Engineer: The surface to cover is an exposed strand, the hairpin it runs into and a neighbouring helix on a bacterial NUDIX hydrolase. The binder is a 73-residue minibinder.

Target: MTKPSPAKPAVSAGGVVWRRSPDGQVQVVVCGRQSEDSWGLPKGTPDAGESLEQTAQREVEEETGLRVRVGEKLGSIHYWFVAQGARYHKRVHHWLMEPVGGDLADHDAEFEDVVWMPIGEAARRLKFENERRMVRRAAAAVGVTV

Starting binder: EVRIRYGEDPDVSRDEMREAIRIARESGNPMSLEEFLALAAALGATVRRQEVDGETIYLMVADDDDLEEFLLR

A model of the two together, with the target as the first chain:
């Protein structure tokens, strides 16, 4: 092969970690900065040799301080950019997840805040529309109206 | 028929866009604006136009449901 192939789309993987509190409220993990009201879902890029599901689990565990069990896939979001003839395509895959250990206090220093947020609140407050949609898919999967 | 909106995109940060521009310039395999807008029209997606470090950027976002409907047609 005398020339490399065109660049592949960039990929990230993450998830919606959910729990039911003792009072029955469904909560999800969000990451960000409370001071800016800037919240998002945990995600990151693959290490060499990982499947996307493995990436999602590892990145969520690293970023949130939790250990998680990965459930069903919620879907993917695609981003395309064009700038003066240059193009970029990114895919972000999300899985439903449940906590099985760990502590949010051990979250990655990259984020100022990692918290449990009521799922209806997350469906409104996450910064990105497509992440809000992923939260709504998680709600449907766990049987909650949001 | 594509709707173009101005301003920062609620789904992508400026830092991510700067990185995307850097990577795209190195790829050497451009998509013309015309091809991009045709894809956006086929997906029914809104295209956002904004300026990042003196570069004009066009962005669209779609999810699996949008793409699946497109590919099945």

How do they meet?

Analyst: The binder's third strand pairs with the target strand along Ser76 to Val82, while its helices cover target Trp80, Phe81 and Tyr88. Every structure and outcome here is a model's prediction, untested by experiment.

Engineer: If binder swaps E16I, L33I, E55D and L59I were the only differences, would predicted binding remain the same?

Analyst: No, it would decrease, and they are dropped. In the first helix, Glu16 forms a salt bridge with target Lys90, which isoleucine cannot make. Strand residue Leu59 rests on target Phe81, while positions 33 and 55 contribute little contact. The variant has no reliable pose, so the cause is uncertain.

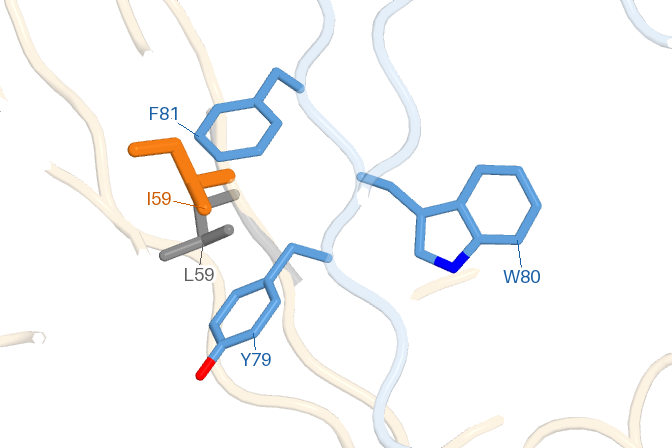
L59I near target Tyr79, Trp80 and Phe81, with the old side chain gray, the new orange and target residues blue. In every panel, a dashed line is a polar contact in that particular model; the text follows the consensus of the predictions, so the two can differ.

Engineer: True or false: L39K, Y58I, A62M and D64H would cost some predicted binding.

Analyst: True, so the starting binder remains the working design. Its Leu39 and Ala62 lie against target Trp80, and Tyr58, Ala62 and Asp64 bond to the target's backbone. Charge or bulk beside that tryptophan could interfere, but no dependable pose emerges to show it.

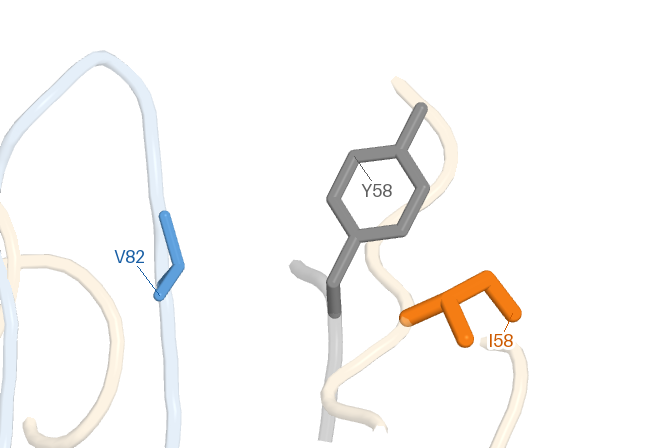
Y58I near target Val82, with the variant laid onto the earlier pose.

Engineer: Statement: D63L would impair predicted recognition. True?

Analyst: Not true; it would improve, and this candidate becomes the working design. At the end of the binder's third strand, Asp63 forms salt bridges with target Arg133 and Arg137. Leucine instead nestles against Asn130, Arg133 and Met134 on that helix. Covering their nonpolar portions apparently outweighs the exposed charge pairs and a few hydrogen bonds lost elsewhere.

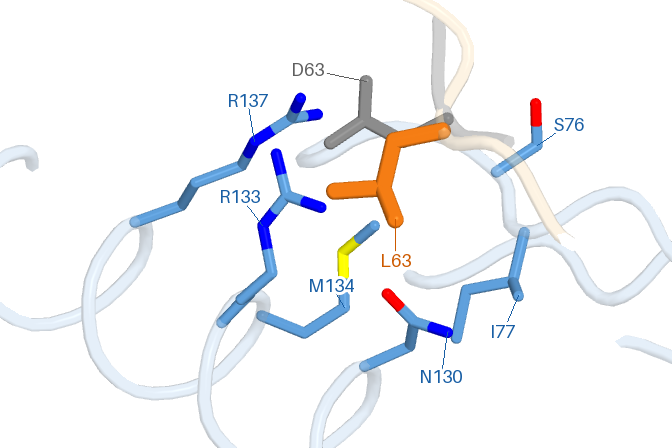
D63L among target Ile77, Asn130, Arg133, Met134 and Arg137.

Engineer: How should V61M with A62G rank against the working design in predicted binding?

Analyst: Below it, so neither stays. Methionine keeps Val61's contact with target Tyr79 but loses Asn130, and glycine preserves the backbone bond to target His78. Both favor strand geometry less than valine does, so the paired strand may loosen.

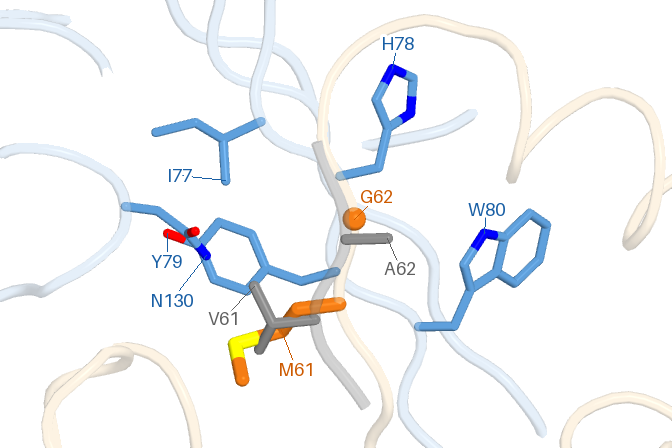
V61M and A62G near target His78, Tyr79, Trp80 and Asn130.

Engineer: Should I expect M31F, E55P, L63A and D64R to leave binding intact, or change it?

Analyst: Expect a large change for the worse, with no credible pose; all are discarded. Alanine shortens the side chain covering the target helix, and arginine puts like charge where Asp64 now pairs with target Arg137. Proline may distort the strand, and phenylalanine may fit poorly where loop residue Met31 meets target Val82 and Arg87. Their effects cannot be separated.

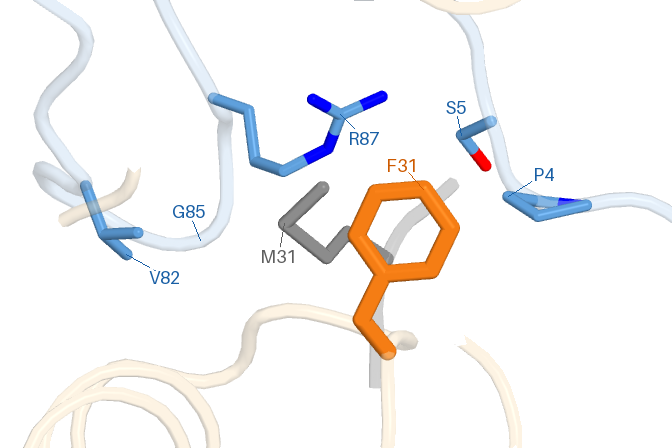
M31F near target Val82, Gly85 and Arg87.

Engineer: Does the candidate with E16P and L67E gain or lose predicted affinity?

Analyst: It loses a great deal and is set aside. Proline cannot pair with target Lys90 and may kink the first helix. Glutamate brings charge to where Leu67, in the third helix, touches target His78 and Trp80. Lacking a trustworthy pose, these remain inferences.

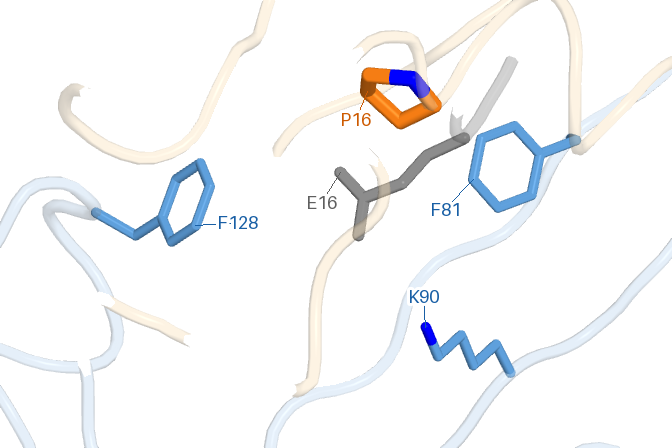
E16P near target Phe81, Lys90 and Phe128, with the variant laid onto the earlier pose.

Engineer: With only D11M and A20M added, would predicted binding hold?

Analyst: No, it would fall sharply, and both are dropped. Loop residue Asp11 hydrogen-bonds to target Asn130 and the backbone of Glu129, a role methionine fills poorly. Ala20, in the first helix, sits against target Phe81 and Tyr88, where room may be scarce. The variant finds no convincing pose, and either swap could be responsible.

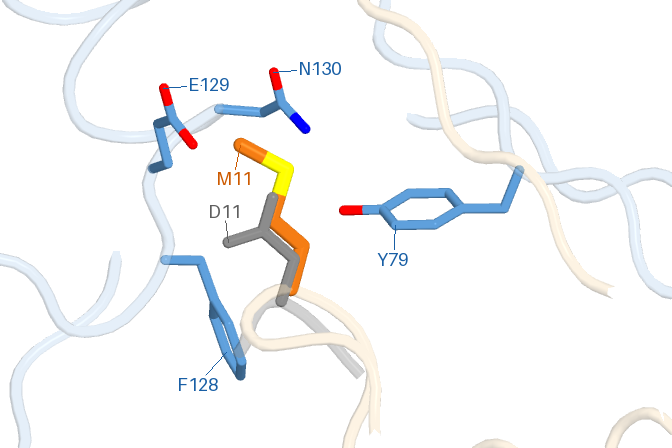
D11M near target Phe128, Glu129 and Asn130, with the variant laid onto the earlier pose.

Engineer: True or false: M31S would cost some predicted binding.

Analyst: False; binding is about retained, and the working design keeps methionine. Serine still touches target Arg87 but gives up Val82 and a backbone bond to Gly85, while binder Ile57 leaves target Phe81. These contacts seem dispensable here.

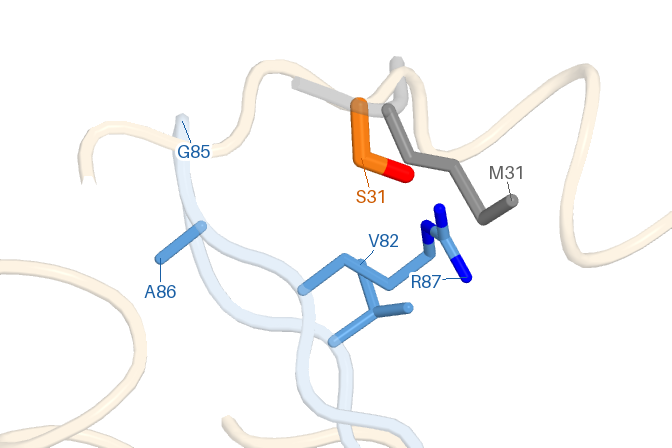
M31S near target Val82, Gly85, Ala86 and Arg87.

Engineer: Would T56S impair predicted recognition?

Analyst: No, it stays steady, and the swap is not adopted. Either side chain at this strand position only grazes target Val82 and Ala83. Binder Arg25 gains a hydrogen bond to target Gln84, without evident benefit.

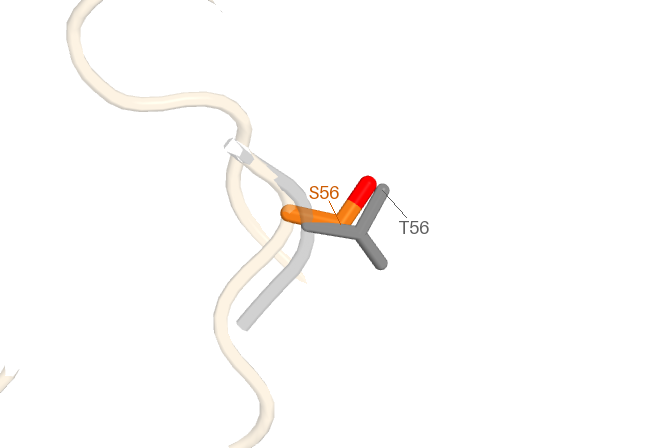
T56S, with no target residue close enough to draw.

Engineer: Where should I57V with Y58P rank in predicted binding?

Analyst: Far below the working design, which stands. Valine shortens Ile57, which touches target Phe81. Proline is the likelier problem, since Tyr58 pairs with the backbone of target Val82 and proline lacks an amide hydrogen. No reliable pose is available to confirm that.

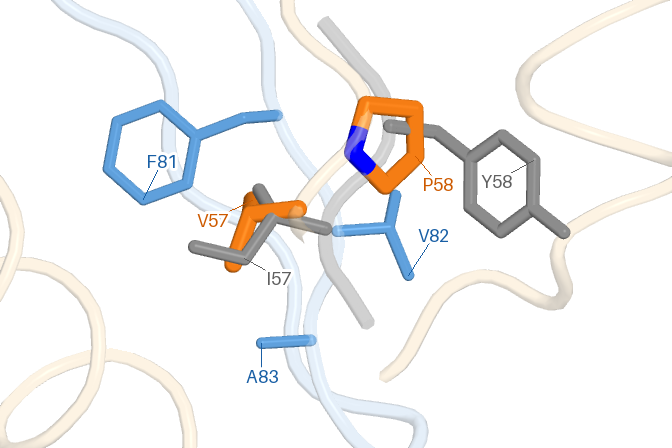
I57V and Y58P near target Phe81, Val82 and Ala83.

Engineer: Should I expect N29E and F36L to leave binding intact?

Analyst: Expect a change for the better, and both carry forward. Loop residue Asn29 already bonds to the backbone of target Arg87; glutamate keeps that bond, lies along the arginine and adds a salt bridge. In the second helix, Leu36 covers target Trp80 and Val82 as phenylalanine does. Binder Leu63 also shifts from target Asn130 toward Ile77 and Arg137. The new charge pair is a plausible contributor, though not isolated.

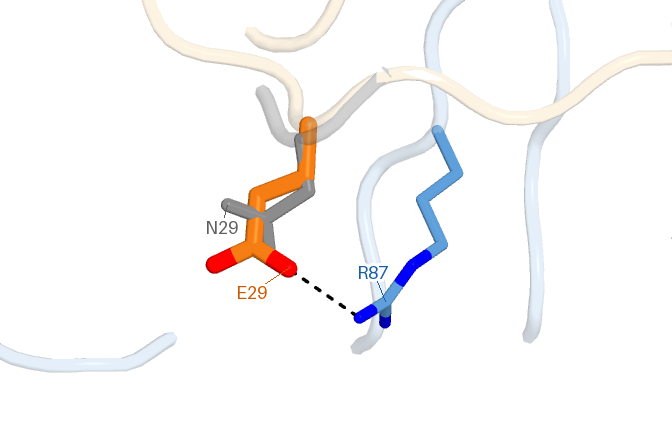
N29E beside target Arg87.

Engineer: Do I57V and L67Q gain or lose predicted affinity?

Analyst: Neither; it is roughly conserved, and they are not kept. Position 57 trades target Phe81 for Ala83, and Gln67 loses steady contact with target His78 and Trp80. Both positions seem forgiving, which points further toward the prolines in the earlier candidates involving them.

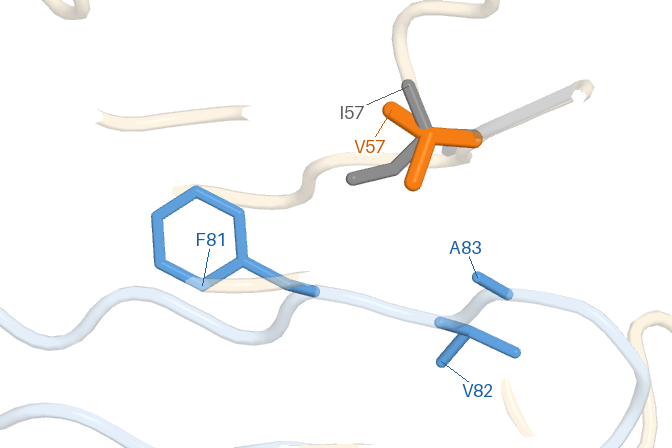
I57V near target Phe81, Val82 and Ala83.

Engineer: If A24I and V61I were the only differences, would predicted binding stay the same?

Analyst: No, it would increase, and both join the working design. In the first helix, Ala24 touches target Ala86 and Arg87; isoleucine also reaches Phe81, Val82 and Tyr88, apparently filling space against the hairpin. Ile61 keeps target Tyr79 and remains branched, as suits a strand. Binder Glu29 and Leu63 lose some packing. The contacts point to position 24, without separating the swaps.

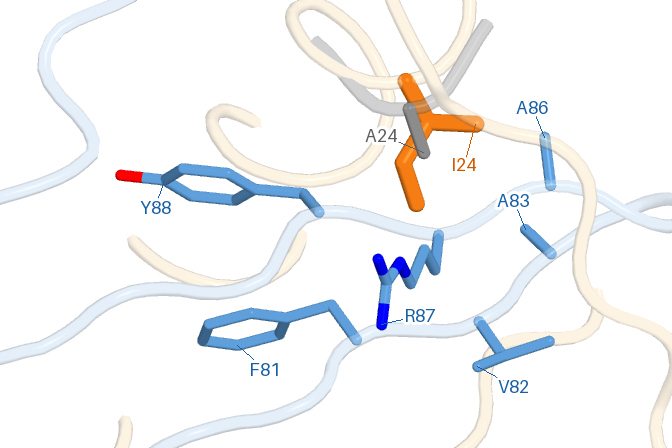
A24I against target Phe81, Val82, Ala86, Arg87 and Tyr88.

Engineer: True or false: E55V would cost some predicted binding.

Analyst: False; it is about unchanged, and glutamate stays. Both side chains touch target Gln84 at the hairpin's tip, suggesting that charge matters little at this strand position.

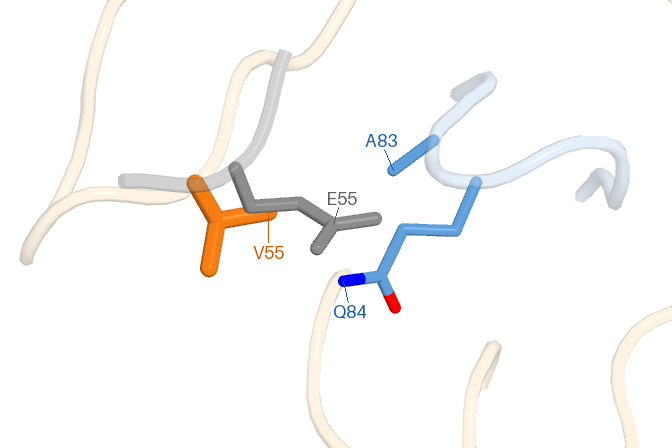
E55V near target Ala83 and Gln84.

Engineer: Statement: A20L with L59I would impair predicted recognition. True?

Analyst: True, and both are dropped. Leu20 touches the same target Phe81 and Tyr88 as alanine, and Ile59 keeps Phe81 but loses Tyr79. Meanwhile binder Asp11 loses its backbone bonds to target Glu129 and Asn130. Extra bulk at 20 may displace that loop, consistent with the A20M candidate, though L59I also appears in an earlier loss.

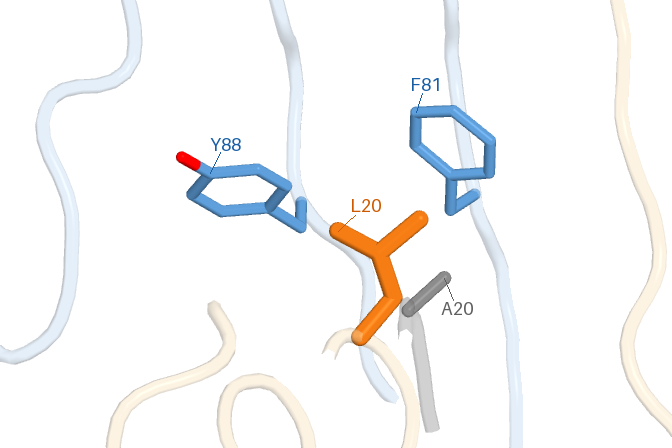
A20L against target Phe81 and Tyr88.

Engineer: How should I23V rank in predicted binding?

Analyst: Level with the working design, which keeps isoleucine. The shorter side chain in the first helix loses target Lys8 but retains Tyr88, so the Lys8 contact seems expendable.

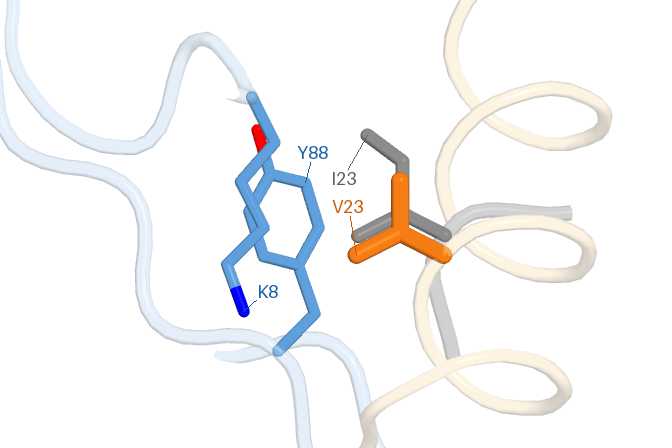
I23V near target Lys8 and Tyr88.

Engineer: Should I expect D64E to change binding?

Analyst: Expect it to stay about intact; aspartate remains. At the start of the third helix, glutamate loses the salt bridge to target Arg137 and the packing against Gly75 and Ser76. It keeps the backbone pairing with Ser76 and adds a bond to His78, while binder Asp65 gains one to Ser76. These may compensate.

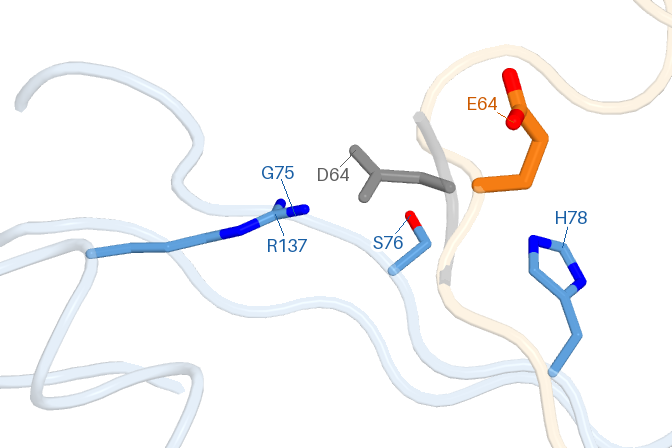
D64E near target Gly75, Ser76, His78 and Arg137.

Engineer: Does the candidate with S27H, I57L, L59V and L67V gain or lose predicted affinity?

Analyst: It gains, and all are kept. His27, in the first helix, merely brushes target Ser5. Leu57 and Val59 retain target Phe81 while losing Ala83 and Tyr79 respectively, and Val67 retains target His78 and Trp80. Elsewhere, binder Glu16 regains target Lys90, Leu43 meets Trp80 and Leu63 meets Ile77, while Met17 leaves Phe81. The binder may seat better overall, but the contacts single out no swap.

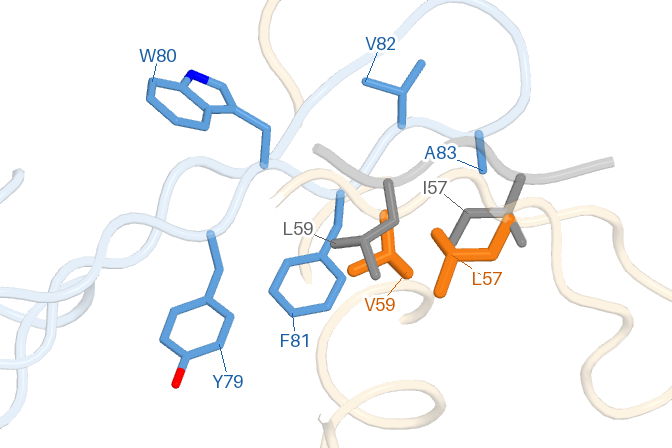
I57L and L59V near target Tyr79, Phe81 and Ala83.

Engineer: Which design is best overall?

Analyst: That last candidate, carrying A24I, S27H, N29E, F36L, I57L, L59V, V61I, D63L and L67V. Its modelled interface is confident, and its predicted binding is far better than the starting binder's.

Final binder: EVRIRYGEDPDVSRDEMREAIRIIREHGEPMSLEELLALAAALGATVRRQEVDGETLYVMIALDDDVEEFLLR

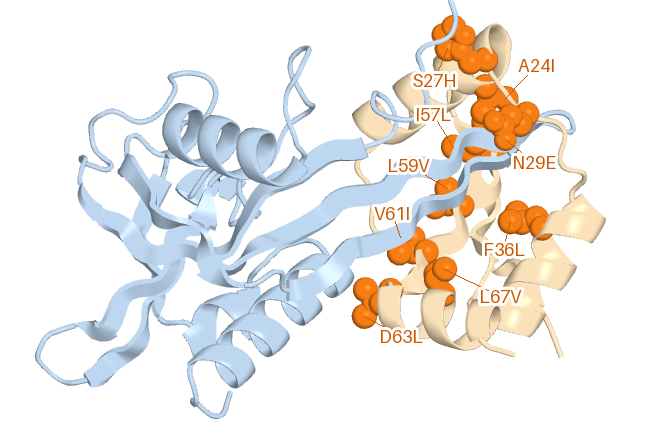
The final complex, with the target pale blue, the binder pale orange and side chains that differ from the start as orange spheres.

Engineer: What does this target want from a binder?

Analyst: The predictions favor an unbroken strand pairing, with binder positions 58, 60, 62 and 64 bonded to target Val82, Trp80, His78 and Ser76. Nonpolar side chains cover the rings beside it: binder 39, 43 and 60 on target Trp80, 57 and 59 on Phe81, and 12 and 61 on Tyr79.

They favor leucine over aspartate at binder 63, the only gain traced to a single swap. They also support isoleucine at 24 against the hairpin, alanine at 20, a hydrogen-bonding aspartate at 11, and acids at 16, 29 and 64 facing target Lys90, Arg87 and Arg137. Binder positions 23, 31, 55 and 56 tolerate some variation.

The features to avoid, inferred from combined swaps, are proline in the pairing strand or first helix, bulk at binder 20, glycine at 62 and positive charge at 39 or 64.